Designing a minibinder for a START-like domain-containing protein

The target is a START-like domain-containing protein from Bacteroidota.

Target sequence: MLKHFEFNTKLFFLRHYTLLKTVIMASISTSRTKLELEYALRSSPNILYQYISNPSGLQNWFADHVGVKNGENYKFKWDDGTEMDALLVKAVTSKYVRFKIVDAVDTDEFLEFRIQQDAITLDIDLIITEFVNSGDEESAASIWDAAVDSLRFTIGA

Starting minibinder: GPIAVLESDARDGDGRVVSRIITTVNPDLTARFDETNFDPVPDATLARFRAYARRAYDIFVAVMRAQ

Computed backbone of the complex, before any changes:
Amino acid sequence: MLKHFEFNTKLFFLRHYTLLKTVIMASISTSRTKLELEYALRSSPNILYQYISNPSGLQNWFADHVGVKNGENYKFKWDDGTEMDALLVKAVTSKYVRFKIVDAVDTDEFLEFRIQQDAITLDIDLIITEFVNSGDEESAASIWDAAVDSLRFTIGA
Amino acid sequence: GPIAVLESDARDGDGRVVSRIITTVNPDLTARFDETNFDPVPDATLARFRAYARRAYDIFVAVMRAQ
Repeated sequence: MLKHFEFNTKLFFLRHYTLLKTVIMASISTSRTKLELEYALRSSPNILYQYISNPSGLQNWFADHVGVKNGENYKFKWDDGTEMDALLVKAVTSKYVRFKIVDAVDTDEFLEFRIQQDAITLDIDLIITEFVNSGDEESAASIWDAAVDSLRFTIGA
Repeated sequence: GPIAVLESDARDGDGRVVSRIITTVNPDLTARFDETNFDPVPDATLARFRAYARRAYDIFVAVMRAQ
């Protein structure tokens, strides 16, 4: 396993607030935060879009098995038995795709793959946005690093 | 004096604490944040750790104010 970091918090009250401590600690451990990651890639917007916008493309790097129903109801599966259901809510060719995660704790949560190209250098960044439990940011980033390395290998970047 | 202390730790893959933020909370819910770095941490990781510690404090305050 590659080096990664985990965050945690301990609470010490200087007065006895035992029930309140339990509530606060549970709230910290279950709170959700946005994780936004940027990856430099040697690609083009049109090519990269093929890897973020359809089941076969996503199956190359993001998930082990990807299915879609009605063009919008995605199911992602990993060989460890993990599954994720998502609704494709926006797709802009060669720019981005956004998924709403079914059964997310907060209905405003999403998974987004966004392509940005520098107008002068033509450099490509893939921007990945998701939501994770507070404290899980670095383990999630490590997982994304590995997935994007697989994407880089596939596209030659 | 302070009513609470939050100790936030960043641990590496070996379980070793590499960074720590001590948040000391006053009766009026203001706080002091004291960061100690024990080992080098990538800039992005440290930025996310600082944000994590701030969220923990914000949650503490939100729960305290709801009482």

Every structure and effect described here is a computed prediction, and none comes from measurement.

Round 1. Ala10, in the binder's first strand, rests against the target's Phe7. What does A10I do? Prediction: The edit stabilizes the complex and is carried forward. Ile10 keeps the contact with Phe7 and also reaches the target's Phe5. The larger nonpolar side chain probably covers aromatic surface that alanine leaves open, and its branched shape suits a strand.

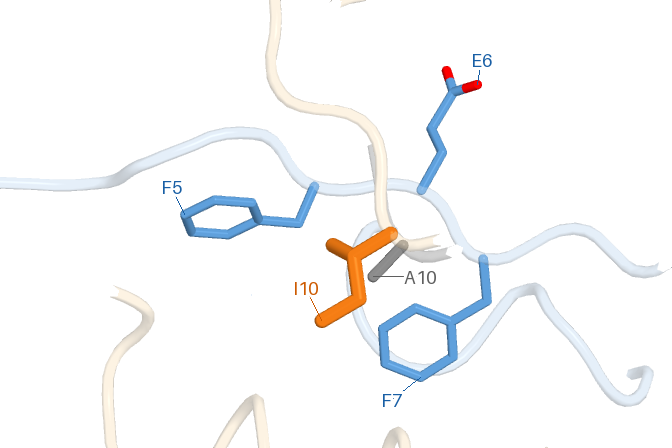
A10I beside target Phe5, Glu6 and Phe7, with the old side chain gray, the new one orange and target residues blue. Only one of the repeated predictions is pictured each time, with dashes for its possible hydrogen bonds; the description keeps to bonds found in a majority of the models.

Round 2. Leu6, in the same binder strand, lies against the target's Thr9 and Leu11. How does L6E fare? Prediction: It strongly destabilizes the complex and is dropped. No reliable bound arrangement emerges, so there are no new contacts to read. A likely cause is the cost of placing a negative charge against largely nonpolar neighbors.

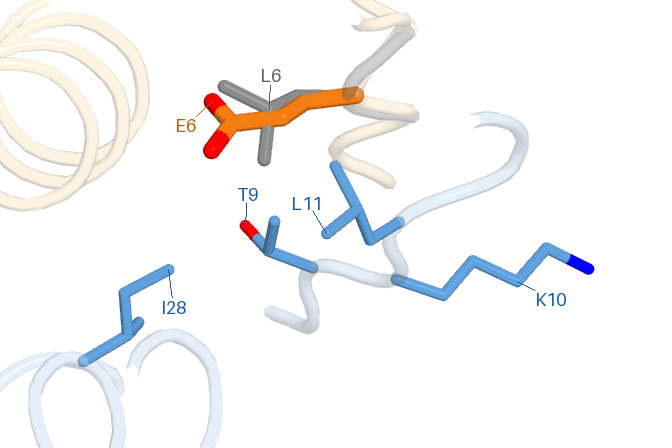
L6E with target Thr9, Lys10, Leu11 and Ile28.

Round 3. The binder's Glu7 forms a backbone hydrogen bond with the target's Lys10. What follows from E7Y? Prediction: Stability is essentially unchanged, and Glu7 stays. Tyrosine preserves the backbone bond and adds contact with the target's Phe12. This position seems to contribute mainly through its backbone, which either residue can supply.

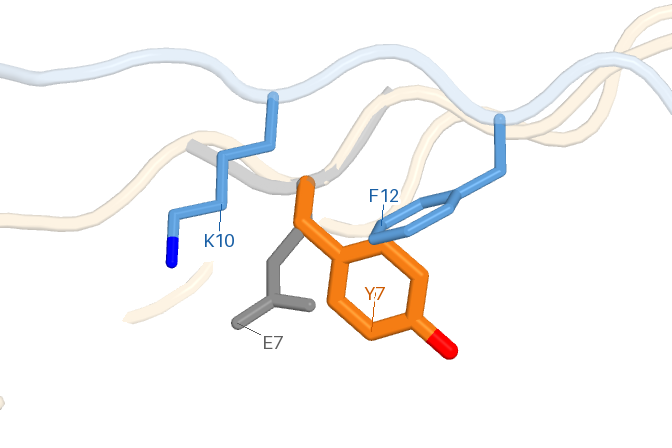
E7Y with target Lys10 and Phe12.

Round 4. Pro2, in a loop at the start of the binder, only grazes the target's Leu14. What is the effect of P2K? Prediction: The complex is about as stable as before, so the edit is not kept. Lys2 lies more fully against Leu14, but contact at this edge of the interface may be too exposed to matter.

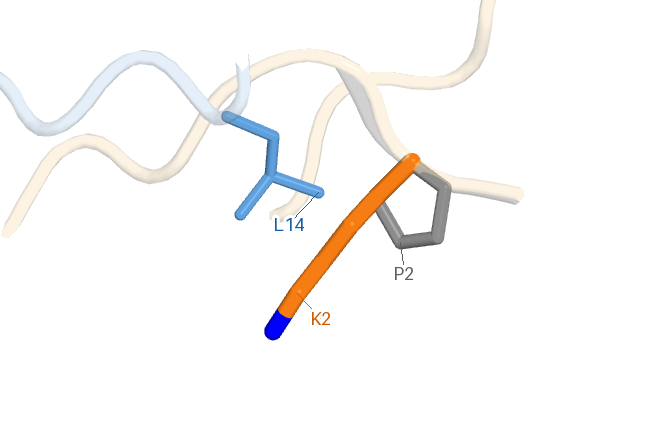
P2K beside target Leu14.

Round 5. Phe49, in the binder's helix, sits against the target's Phe7. What happens with F49R? Prediction: The complex is greatly destabilized, and Phe49 remains. The variant cannot be placed on the target with confidence. Arginine probably replaces favorable aromatic packing with a charge that is costly to shield from water.

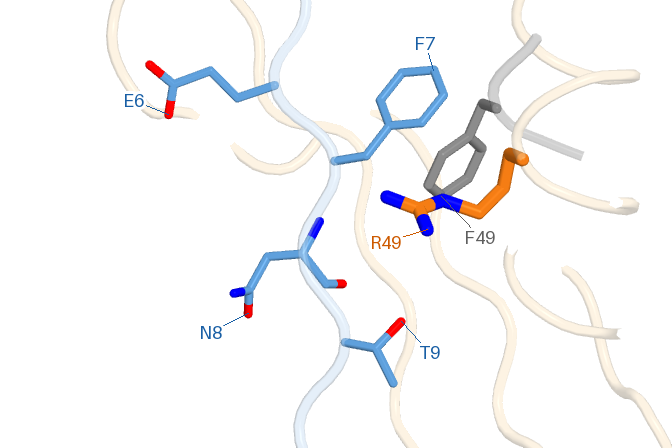
F49R with target Glu6, Phe7, Asn8 and Thr9.

Round 6. Farther along the binder's helix, Phe60 touches the target's Leu11, Phe13 and Ile24. How does the complex respond to F60P? Prediction: Severe destabilization rules the edit out, and the binding arrangement becomes uncertain. Proline removes a large ring from a hydrophobic cluster, and it also lacks the backbone NH needed for helical hydrogen bonding. Either could be responsible.

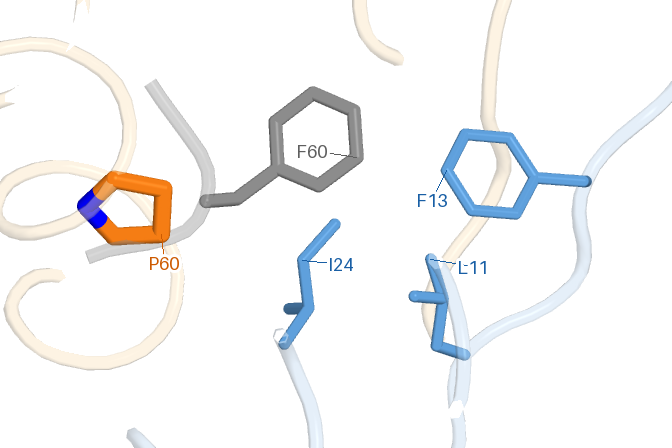
F60P, laid onto the earlier design's pose, with target Leu11, Phe13 and Ile24.

Round 7. Arg48, also in the binder's helix, contacts the target's Phe7 and forms a salt bridge with its Glu138. What does R48T change? Prediction: It destabilizes the complex and is set aside. Thr48 still touches Phe7 and now meets the target's Glu137, but the salt bridge is gone. A short, neutral side chain apparently cannot replace that charge pairing.

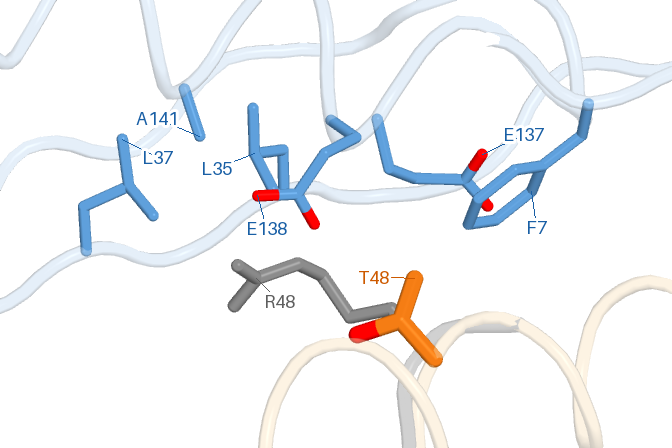
R48T with target Phe7, Glu137, Glu138 and nearby residues.

Round 8. The binder's Leu6 contacts the target's Thr9 and Leu11. What comes of L6I? Prediction: There is no appreciable change in stability, and leucine is retained. Ile6 only brushes the target's Thr9, Lys10 and Leu11, and the binder's Ser8 loses its hydrogen bond to Thr9. Given the glutamate result, nonpolar character may matter more here than an exact fit.

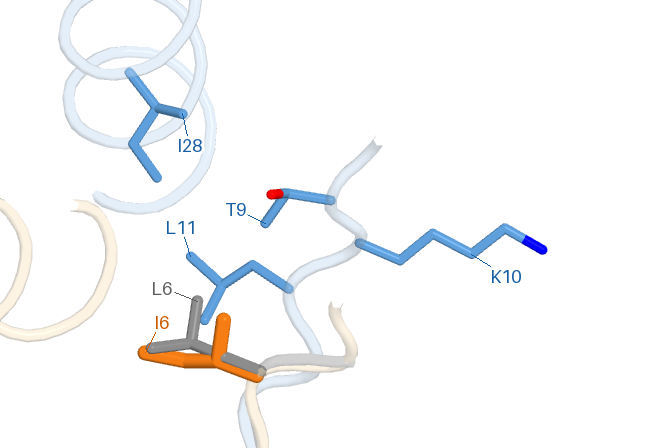
L6I with target Thr9, Lys10, Leu11 and Ile28.

Round 9. Ile59, in the binder's helix, meets Ser27 and Ile28 in a helix of the target. Where does I59M lead? Prediction: It sharply destabilizes the complex and is discarded. No dependable bound structure is found. Methionine is also nonpolar, so the site may need isoleucine's compact, branched shape, although the contacts do not explain so large a loss.

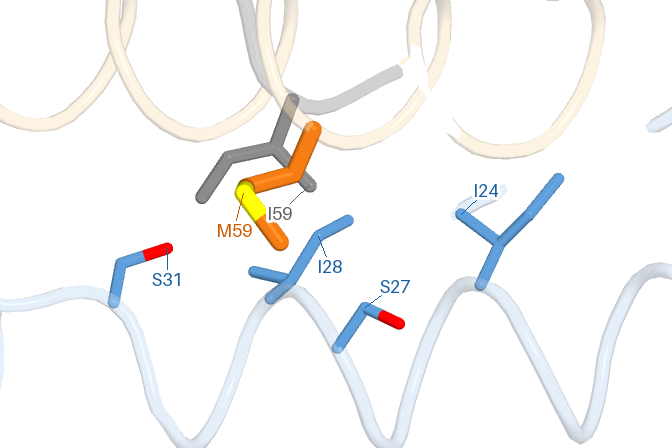
I59M with target Ile24, Ser27, Ile28 and Ser31.

Round 10. With the binder's Leu6 still against the target's Thr9 and Leu11, what does L6R do? Prediction: The complex is heavily destabilized, so Leu6 stays. Again, no trustworthy bound arrangement appears. Glutamate and arginine both fare badly while isoleucine is tolerated, which suggests that this site disfavors charge of either sign.

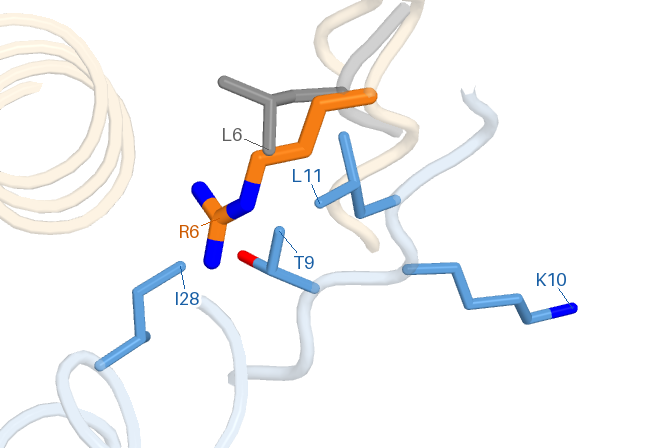
L6R, laid onto the earlier design's pose, with target Thr9, Lys10, Leu11 and Ile28.

Round 11. Arg11, in the binder's first strand, makes a backbone hydrogen bond with the target's Glu6 and lies near its Lys10, which is also positive. How does R11K compare? Prediction: Stability stays about level, and the edit is not adopted. The backbone bond persists, and the close approach to Lys10 disappears. Lysine is still positive, however, which may be why little changes.

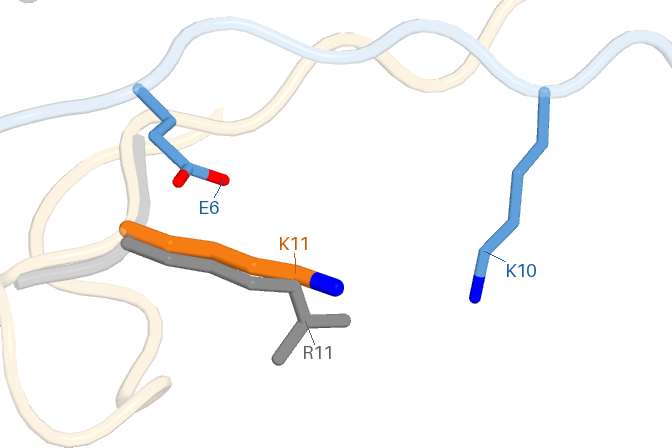
R11K with target Glu6 and Lys10.

Round 12. Ala56, in the binder's helix, touches the target's Ile28. What results from A56M? Prediction: Methionine stabilizes the complex, joining A10I in the best design so far. Met56 keeps the Ile28 contact and extends to the target's Thr9. Its long, flexible side chain probably fills space between the target's helix and strand that alanine cannot reach.

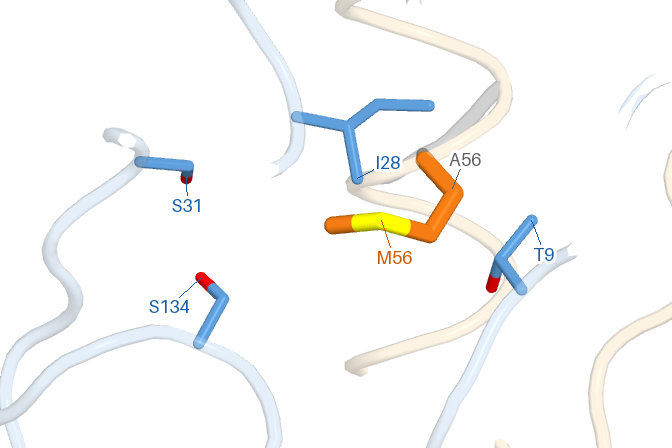
A56M with target Thr9, Ile28, Ser31 and Ser134.

Round 13. The binder's Arg11 still bonds to the backbone of the target's Glu6 and sits close to its Lys10. What is the outcome of R11L? Prediction: The complex is stabilized, and the best design so far becomes A10I+R11L+A56M. Leu11 keeps the backbone bond without gaining new contacts. Lysine also avoids the close approach to Lys10 yet brings no benefit, so removing the positive charge altogether may be what helps. The contacts alone do not settle this.

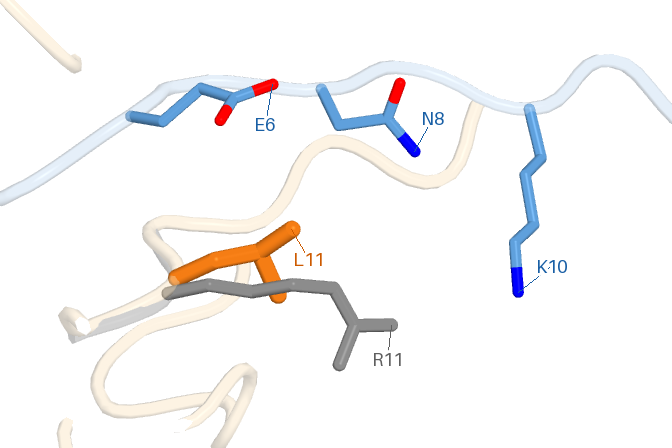
R11L with target Glu6, Asn8 and Lys10.

Round 14. The binder's Ile10 lies against the target's Phe5 and Phe7. What happens when I10A restores the starting residue? Prediction: The reversal greatly destabilizes the complex, so isoleucine stays. Ala10 touches Phe7 but loses Phe5, and a new contact between the binder's Met64 and the target's Ile24 does not compensate. This agrees with round 1: covering both rings appears valuable, even with the other edits present.

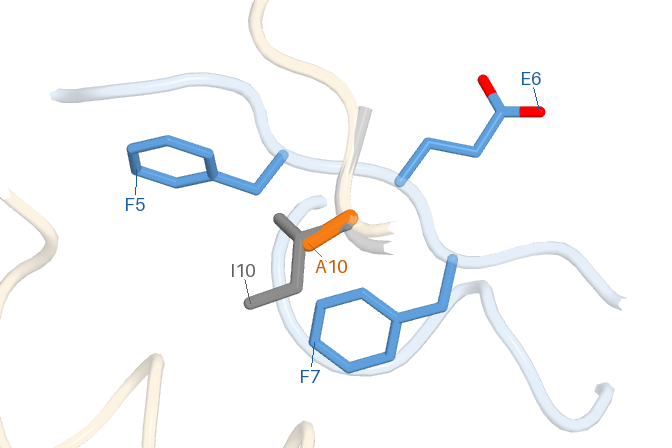
I10A with target Phe5, Glu6 and Phe7.

Round 15. Gln67, the binder's last residue, rests on the target's Leu20. What does Q67L bring? Prediction: A large destabilization follows, and Gln67 is kept. Leu67 still touches Leu20, but the strand pairing shifts. The binder's Ile3 bonds to the backbone of the target's Arg15 instead of Leu14, and the binder's Val5 gains contacts with target Phe12 and Phe13. Meanwhile, binder Ala4 loses target Phe13, and binder Phe60 loses target Leu11. This rearrangement may account for the loss, though the local contact does not explain why it occurs.

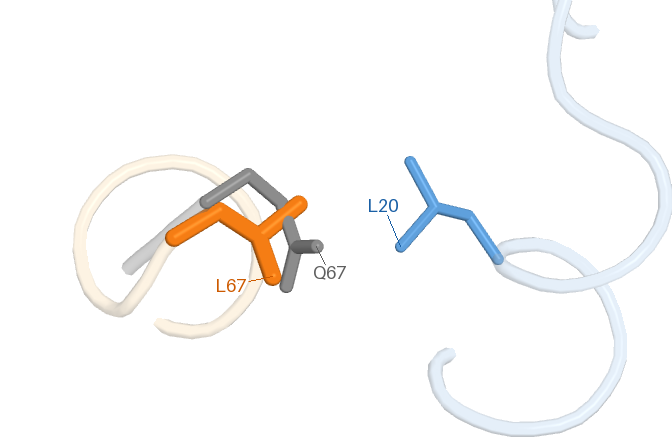
Q67L beside target Leu20.

Round 16. Asp12, in the loop after the binder's first strand, touches the target's Phe5. How does D12W perform? Prediction: Tryptophan destabilizes the complex and is not carried forward. It contacts the target's Lys3, His4 and Phe5, but the far end of the strand shifts much as in round 15. Binder Pro2 and Ile3 bond to target Arg15, and binder Val5 meets target Phe12. The Ile3 bond to target Leu14 is lost, as are the contacts of binder Ala4 with target Phe13 and binder Phe60 with target Leu11. These losses seem to outweigh the added local contact.

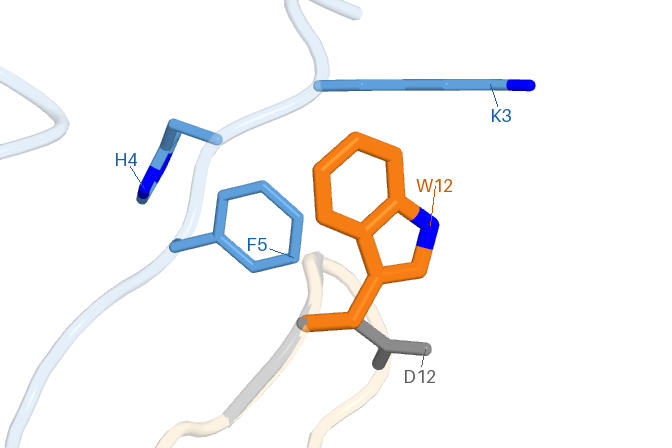
D12W with target Lys3, His4 and Phe5.

The best design overall is A10I+R11L+A56M. It is predicted to form a far more stable complex than the starting design, and its interface is modelled with confidence.

Final minibinder: GPIAVLESDILDGDGRVVSRIITTVNPDLTARFDETNFDPVPDATLARFRAYARRMYDIFVAVMRAQ

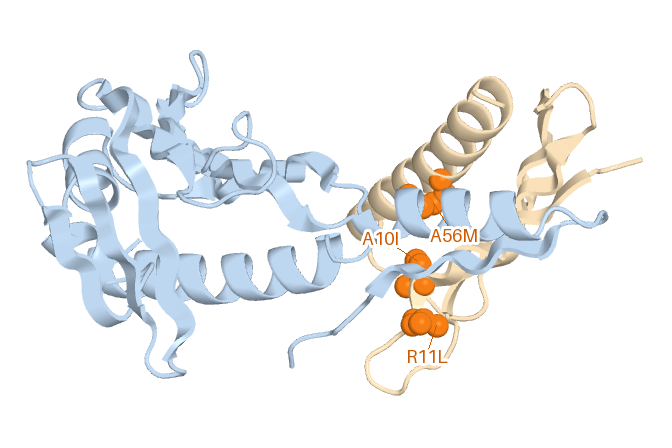
The whole final complex, with the target pale blue, the binder pale orange and the side chains that differ from the start as orange spheres.

For this target, the predictions favor a binder strand whose backbone pairs along the target from His4 to Leu14, with a helix packed alongside. On the binder's strand, they favor nonpolar leucine or isoleucine at position 6, isoleucine at 10 to cover target Phe5 and Phe7, and uncharged leucine at 11, near target Lys10. Binder positions 2 and 7 tolerate the substitutions tried.

On the binder's helix, the predictions favor Arg48 to pair with target Glu138, aromatic Phe49 against target Phe7, and Met56 to span target Thr9 and Ile28. They also favor branched Ile59 against the target's helix and Phe60 against target Leu11, Phe13 and Ile24. The binder's Tyr52 hydrogen-bonds to target Thr9 and its Arg55 pairs with target Glu137, but neither is tested by an edit.

The changes predicted to weaken binding, and so best avoided, are charge at binder positions 6 and 49, alanine at 10, threonine at 48, methionine at 59 and proline at 60. The predictions also disfavor tryptophan at 12 and leucine at 67, where extra hydrophobic bulk or character comes with a disturbed strand pairing.